Interviewer: We start with an antibody Fv against general stress protein CsbD from Bacteroidota, or possibly one domain of it.

The target is: MKEYELKIECSWDEVKEMLQEIEIDLTDEDLAYEQGQEKELLDRLSRKLNISVPEVKAWIESVSHNRGVAG

The starting design is: VH: EVTLKESGPALVKPTQTLTLTCTFSGFDLNKENAQAGWIRQPPGKALEWLANIDSKDNKYYNPSLKNRLTISKDTSKNQVVLTMTNMDPVDTATYYCAREFTKILDVWGQGTMVTVSS VL: DIQMTQSPSSLSASVGDRVTITCLASEDVGIDLAWYQQKPGKAPKLLIYAASILQSGVPSRFSGSGSGTDYTLTISSLQPEDFATYYCQQSDSDSWTFGGGTKVEIK

Structure prediction before any mutation:
């Protein structure tokens, strides 16, 4: 489904670092991800953060885009 | 889509208590952890933060107003409620509610005008 | 309270100009810095969070930078729809504060 498609514009390690800086309570386990496991990642974060999957997707993609161009 | 709507508008006399409600649509306060806040803006002036309530029901208040403010959730009505006691004409402002996510206010209501006069 | 000092309080610029707005915090606020846009008669809208991250749906001509106490919002090529008042806001402490605002007028 398109809501589980995730466009990452930099390394996942770079995205994780920024997400953990913004939300210090996110653990490496919360952010465990390999390409192809977008649904598991987004569902887990949606439950942890108590926001919808589309909102989690938008958040990650915004962080990824910003890290990819400026950091 | 998440939307917020403040109750109002209101005309309040000095010394009276203001009660404002913020109704969430597209977001279930009963089933989802919700964090929300209230901000006001006197005509022609800057935004002033009033209060936040987090998902664990911790409450944070502007220190200059904390003795006058109470924030709470009414999950049965999908609402966040602000009460402000002892209103004065200087409290005349537009009052906004907003959803908080990761220490930012990402969704705002349209605002409601509160006028305090005799 | 952490005080947020915005400058300038107002400015006028032409369409296509690069506009820079600054926000000085009285204490280090780290990445807990956001920028909001408010058009006349409307609620504020989040533009930038974590000092530099563009909110989804916000045009790429907006950018944020800075750290510690000095923060900057830049509009790379001002458009007619950017007529608005801009606010910075810190959320580093339990007592959130907004800057005084910067009114941007288009000529």
């Amino acid at each position: 489904m398109k809501e589980y498609e995730l466009k990452i514009e930099c390394s996942w390690d770079e995205v994780k670092e920024m997400l953990q800086e913004i939300e210090i309570d996110l653990t490496d386990e919360d952010l465990a991800y390999e390409q192809g496991q977008e649904k598991e990642l987004l569902d887990r974060l949606s439950r942890k953060l108590n926001i919808s999957v589309p909102e989690v997707k938008a958040w990650i993609e915004s962080v990824s885009h910003n890290r990819g161009v400026a950091g | 889509e998440v939307t917020l709507k403040e109750s109002g508008p209101a005309l309040v006399k000095p010394t009276q208590t203001l009660t404002l409600t913020c109704t969430f649509s597209g977001f279930d306060l009963n089933k989802e952890n919700a964090q929300a806040g209230w901000i006001r803006q006197p005509p022609g002036k800057a935004l002033e933060w009033l209060a936040n309530i987090d998902s664990k029901d911790n409450k944070y208040y502007n220190p200059s107003l904390k003795n006058r403010l109470t924030i709470s959730k009414d999950t049965s009505k999908n609402q966040v409620v602000l009460t402000m006691t002892n209103m004065d004409p200087v409290d005349t402002a537009t009052y906004y509610c907003a959803r908080e996510f990761t220490k930012i206010l990402d969704v705002w209501g349209q605002g409601t005008m509160v006028t305090v006069s005799s | 309270d952490i005080q947020m000092t915005q400058s300038p309080s107002s400015l006028s610029a032409s369409v296509g100009d690069r506009v820079t707005i600054t926000c000085l915090a009285s204490e280090d606020v780290g990445i807990d810095l956001a920028w909001y846009q408010q058009k006349p008669g409307k609620a504020p809208k989040l533009l930038i969070y974590a000092a530099s991250i563009l909110q989804s749906g916000v045009p790429s001509r907006f950018s944020g930078s800075g750290s510690g106490t000095d923060y900057t919002l830049t509009i790379s090529s001002l458009q007619p729809e950017d007529f608005a008042t801009y606010y910075c806001q810190q959320s580093d402490s339990d007592s959130w504060t907004f800057g005084g605002g910067t009114k941007v007028e288009i000529k």

Numbering runs sequentially along each chain shown. How does the antibody sit?

Designer: Every structure and outcome here is computed, with no binding measured. Heavy-chain Phe101 in CDR-H3 lies against target Leu49, Ile51 and Trp59, while heavy-chain Thr102 meets target Ile22 and Trp59. Heavy-chain Arg99 forms a salt bridge with target Glu55, which also has the like charge of heavy-chain Asp106 nearby.

Light-chain Ile31 touches target Glu21 and Ile22, and light-chain Tyr49 rests on target Trp59. CDR-L2 covers target Met18, Ile22 and Val63 and hydrogen-bonds to target Ser62 and Asn66. This design is our first reference, the running best against which a trial is judged.

Interviewer: What does heavy-chain F101Y do?

Designer: It ranks worse, so the reference stays. Phenylalanine sits in the hydrophobic patch of target Leu49, Ile51 and Trp59, whereas the tyrosine variant cannot be placed reliably. Burying an added hydroxyl there may be costly.

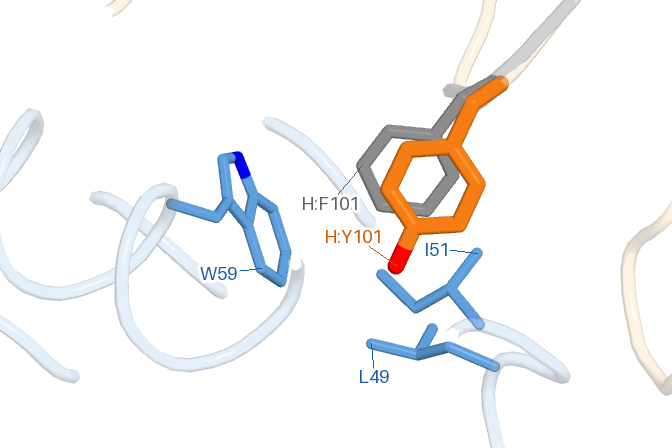
Heavy-chain F101Y overlaid on the reference pose, with the old side chain gray, the new one orange, and target Leu49, Ile51 and Trp59 blue. The close-ups each come from a single predicted structure, whose polar contacts are dashed; only those that persist from model to model count as bonds in the text.

Interviewer: What about light-chain S52D, in CDR-L2?

Designer: Predicted affinity rises, and this becomes the reference. Serine and aspartate both hydrogen-bond to target Asn66 through backbone and side chain, so the contacts alone do not explain the gain. A carboxylate may be the better acceptor for that amide.

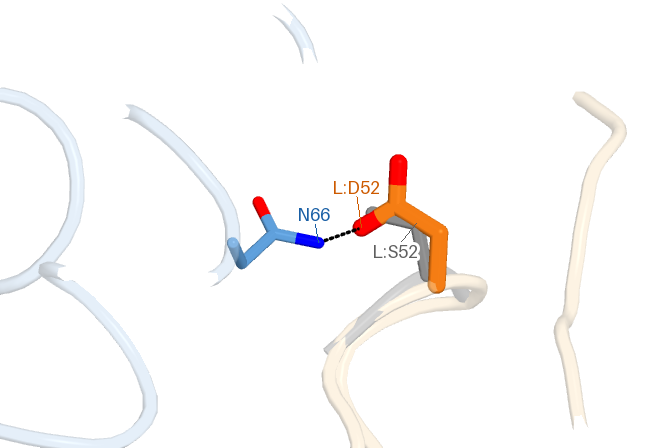
Light-chain S52D beside target Asn66.

Interviewer: And heavy-chain A34S, in CDR-H1?

Designer: It scores above the reference and is kept. Alanine has no consistent target contact, while serine grazes target Asn50, and neighboring heavy-chain Asn33 gains a backbone hydrogen bond to that residue. The small polar side chain may help the two loops settle together.

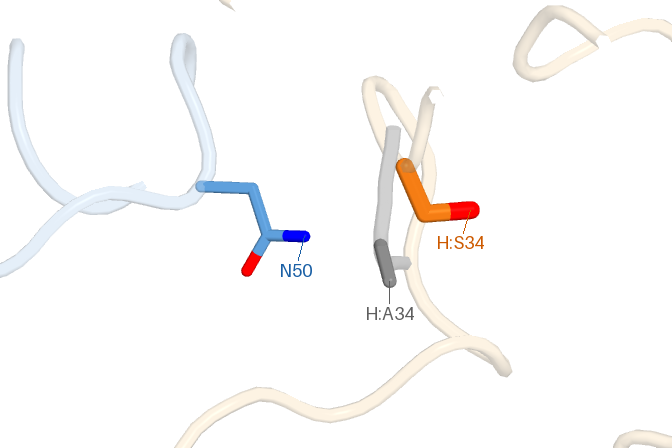
Heavy-chain A34S with target Asn50.

Interviewer: How does light-chain D52F fare?

Designer: It ranks far worse, and aspartate stays. The variant has no dependable pose to inspect, but a phenyl ring cannot supply aspartate's side-chain hydrogen bond to target Asn66, and its bulk may fit poorly.

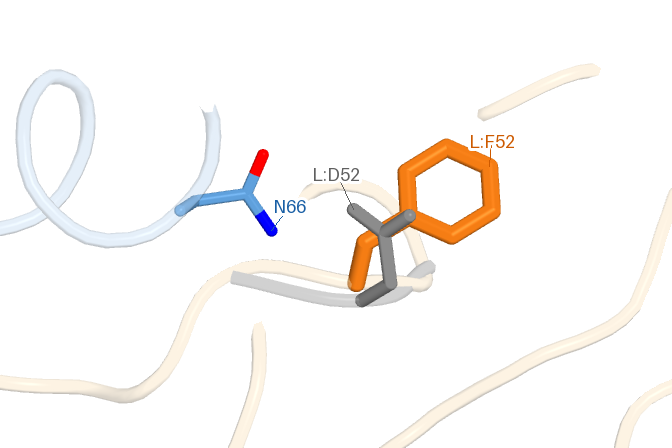
Light-chain D52F overlaid on the reference pose, with target Asn66.

Interviewer: What happens with heavy-chain L29F?

Designer: It scores about level and is not adopted. Neither side chain at this CDR-H1 position holds a contact with the target. The backbone hydrogen bond from heavy-chain Asn33 to target Asn50 disappears at no evident cost, which cautions against crediting that bond for the A34S gain.

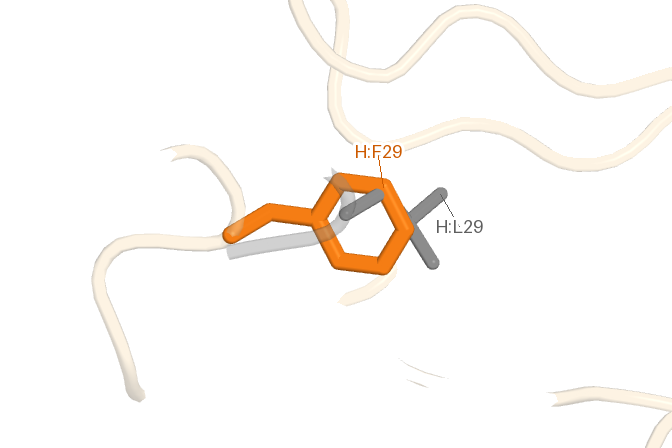
Heavy-chain L29F, with the reference overlaid on the new pose and no target residue close enough to draw.

Interviewer: And changing that asparagine, with heavy-chain N33S?

Designer: The variant is expected to be a weaker binder, so asparagine remains. Both residues hydrogen-bond to the backbone of target Lys48 and lean on target Leu49. Serine adds a bond to the Leu49 backbone but loses the one to target Asn50. Asparagine's longer amide may suit the spacing of these loops better.

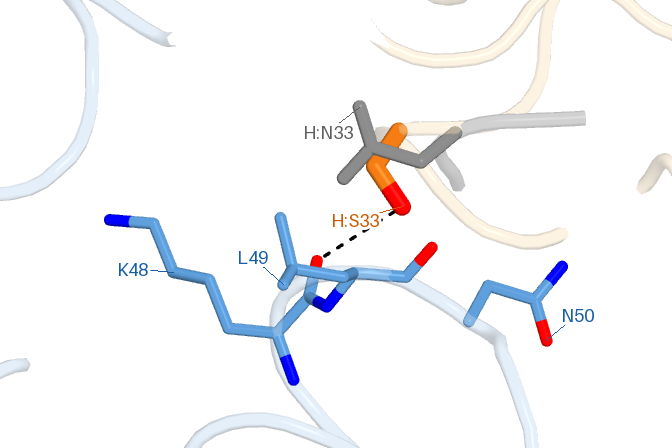
Heavy-chain N33S among target Lys48, Leu49 and Asn50.

Interviewer: What comes of light-chain D32W, in CDR-L1?

Designer: It ranks better and becomes the reference. Aspartate makes no lasting contact, whereas tryptophan lies against target Ile22. Light-chain Ile31 and Ala50 give up their own contacts with Ile22, and heavy-chain Asn33 loses its backbone bond to target Asn50. Covering a hydrophobic side chain with a broad ring seems to outweigh those losses.

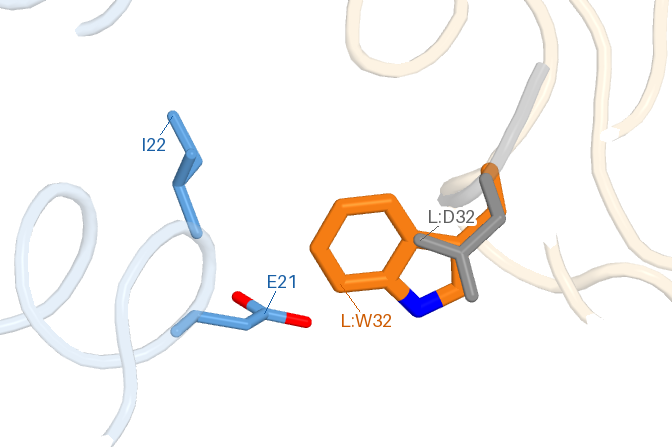
Light-chain D32W with target Glu21 and Ile22.

Interviewer: How about light-chain D52R?

Designer: It is inferior by the score and is dropped. Aspartate's hydrogen bonds to target Asn66 give way to glancing contacts with target Met18 and Asn66. Light-chain Tyr49 gains a hydrogen bond to target Ser62, and light-chain Ile53 gains contact with target Val63, but these apparently do not compensate.

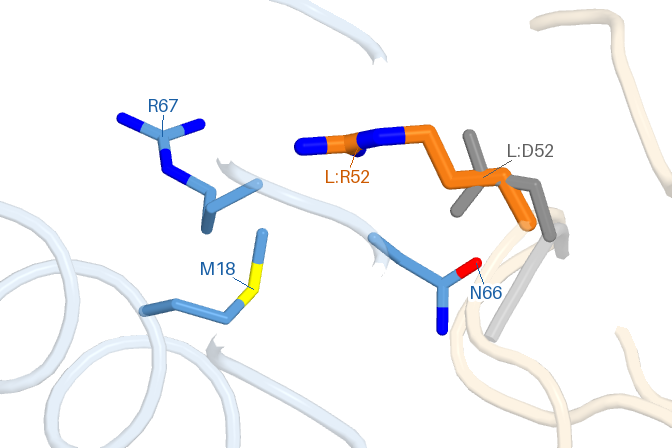
Light-chain D52R near target Met18, Asn66 and Arg67.

Interviewer: What does heavy-chain L29F do on the present reference?

Designer: The ranking is essentially unchanged, and leucine stays. Again neither residue engages the target steadily. Light-chain Ile53 picks up target Val63, with no apparent benefit.

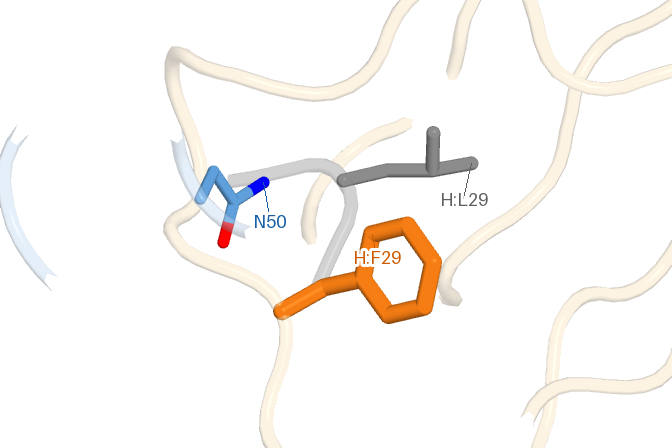
Heavy-chain L29F and target Asn50, with the reference overlaid on the new pose.

Interviewer: And heavy-chain F101Y on this reference?

Designer: Predicted affinity falls sharply, so phenylalanine is retained. Its fit against target Leu49, Ile51 and Trp59 again gives way to an uncertain pose. A loss in both backgrounds strengthens the inference that this patch tolerates the hydroxyl poorly.

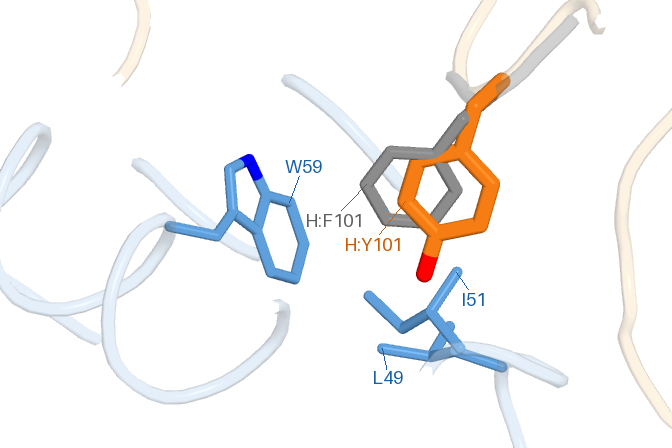
Heavy-chain F101Y overlaid on the reference pose, with target Leu49, Ile51 and Trp59.

Interviewer: Where does light-chain D52Y land?

Designer: It scores below the reference and is set aside. Tyrosine rests against target Asn66 without making aspartate's hydrogen bonds. Taken with serine, phenylalanine and arginine, this suggests the position favors a short hydrogen-bonding side chain over a large one.

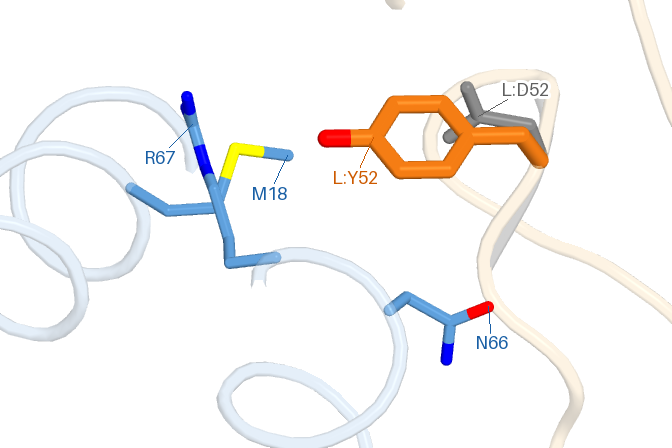
Light-chain D52Y near target Met18, Asn66 and Arg67.

Interviewer: What about heavy-chain S34T?

Designer: It ranks about the same, and serine stays. Both residues just brush target Asn50. Heavy-chain Asn33 loses contact with target Leu49, while light-chain Ile53 gains target Val63. The extra methyl group appears tolerated without adding anything.

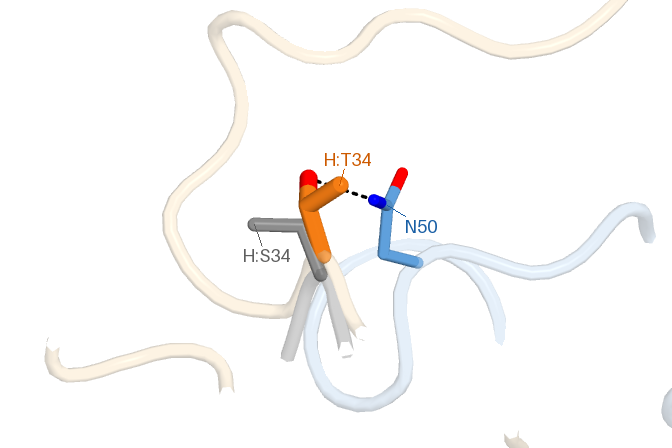
Heavy-chain S34T beside target Asn50.

Interviewer: How does the trial of light-chain I31V turn out?

Designer: It is expected to be a much weaker binder and is not kept. Valine touches target Glu21 as isoleucine does, but heavy-chain Thr102 loses contact with target Ile22. Shortening the side chain by one carbon may disturb packing shared by both antibody chains, though the contacts hardly explain so large a drop.

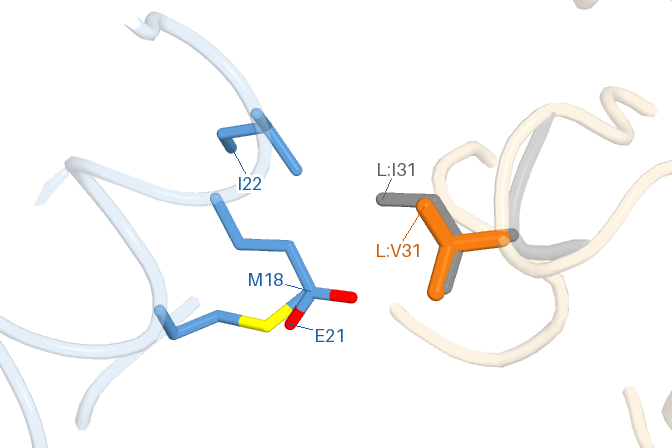
Light-chain I31V with target Met18, Glu21 and Ile22.

Interviewer: And heavy-chain N33L?

Designer: It scores far below the reference, which stands. Leucine lies against target Lys48 and Leu49 but cannot make asparagine's hydrogen bond to the Lys48 backbone. Serine keeps that bond and fares less badly in its own trial, so polarity seems to matter here, with reach also playing a part.

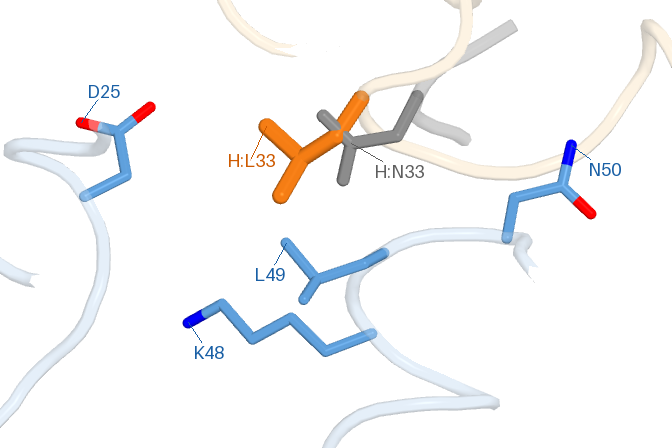
Heavy-chain N33L among target Asp25, Lys48, Leu49 and Asn50.

Interviewer: What is the effect of heavy-chain E32Y?

Designer: Predicted affinity holds about steady, and the change is not carried forward. Glutamate only skims target Asn50, while tyrosine presses against target Asn50 and Ile51. However, heavy-chain Phe27 and Lys31 lose their contacts with Asn50, and heavy-chain Asp28 loses its backbone hydrogen bond to it. The gains and losses plausibly cancel.

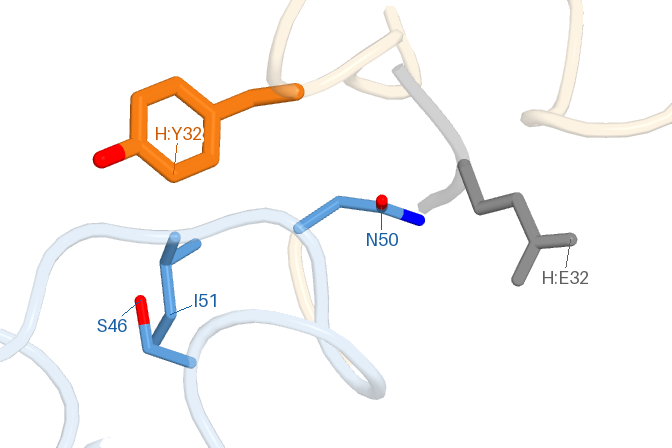
Heavy-chain E32Y with target Ser46, Asn50 and Ile51, the reference overlaid on the new pose.

Interviewer: How about heavy-chain F101P?

Designer: It is far inferior by the score, so phenylalanine stays. No trustworthy pose emerges. Proline removes the ring that covers target Leu49, Ile51 and Trp59, and its constrained backbone may also reshape CDR-H3.

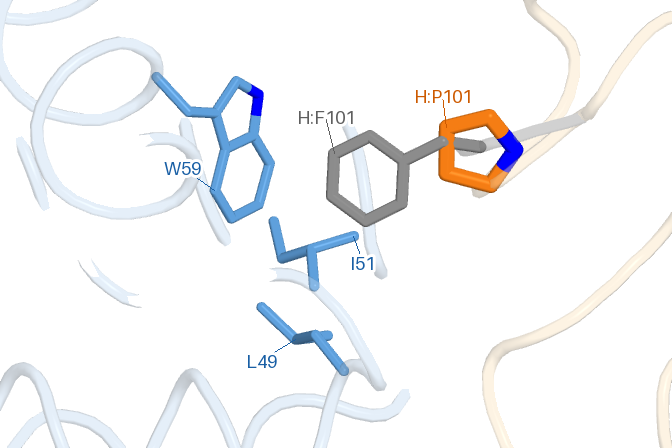
Heavy-chain F101P overlaid on the reference pose, with target Leu49, Ile51 and Trp59.

Interviewer: What does light-chain Y49F do?

Designer: It ranks far better and becomes the reference. Tyrosine at this framework position rests on target Trp59, and phenylalanine keeps that contact while adding target Ser62. Light-chain Ala50 regains target Ile22, and light-chain Ile53 regains target Val63. Removing the hydroxyl may let this largely hydrophobic surface fit more closely. The Val63 contact alone is an unlikely cause, since it also appears in variants that bring no gain.

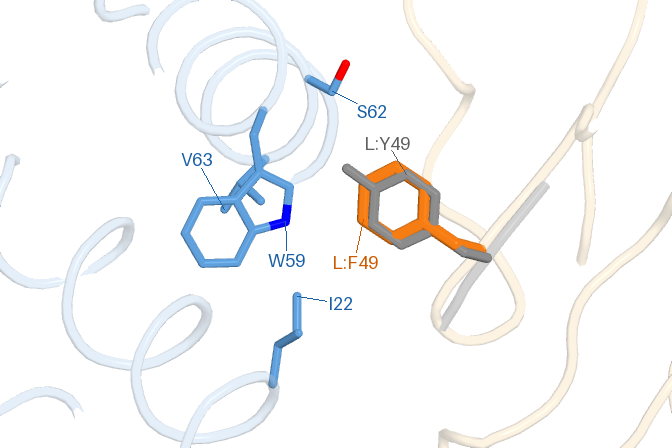
Light-chain Y49F with target Ile22, Trp59, Ser62 and Val63.

Interviewer: Which design is best overall?

Designer: The one carrying heavy-chain A34S and light-chain D32W/Y49F/S52D. It ranks far better than the start, and its interface is predicted with confidence.

Its sequence is: VH: EVTLKESGPALVKPTQTLTLTCTFSGFDLNKENSQAGWIRQPPGKALEWLANIDSKDNKYYNPSLKNRLTISKDTSKNQVVLTMTNMDPVDTATYYCAREFTKILDVWGQGTMVTVSS VL: DIQMTQSPSSLSASVGDRVTITCLASEDVGIWLAWYQQKPGKAPKLLIFAADILQSGVPSRFSGSGSGTDYTLTISSLQPEDFATYYCQQSDSDSWTFGGGTKVEIK

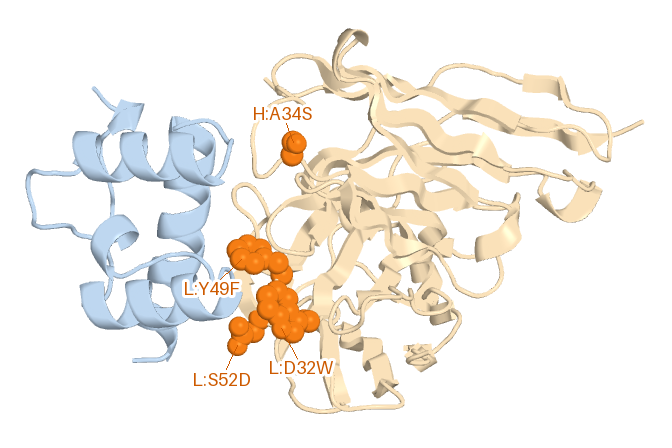
The whole final complex, with the target pale blue, the binder pale orange and the side chains that differ from the start as orange spheres.

Interviewer: So what does this target want from a binder?

Designer: The predictions favor a hydrophobic center with polar contacts on either side. In the center, they favor heavy-chain Phe101 against target Leu49, Ile51 and Trp59, light-chain Phe49 against target Trp59 and Ser62, light-chain Trp32 over target Ile22, and light-chain Ile31 beside target Glu21.

On the flanks, they favor compact polar side chains: light-chain Asp52 for target Asn66, heavy-chain Asn33 for the backbone of target Lys48, and serine or threonine at heavy-chain position 34, near target Asn50. The salt bridge from heavy-chain Arg99 to target Glu55 persists, though no trial tests it.

They disfavor tyrosine in place of either central phenylalanine, proline at heavy-chain position 101, valine at light-chain position 31, large residues at light-chain position 52, and serine or leucine at heavy-chain position 33. Larger aromatic side chains at heavy-chain positions 29 and 32 bring no predicted gain.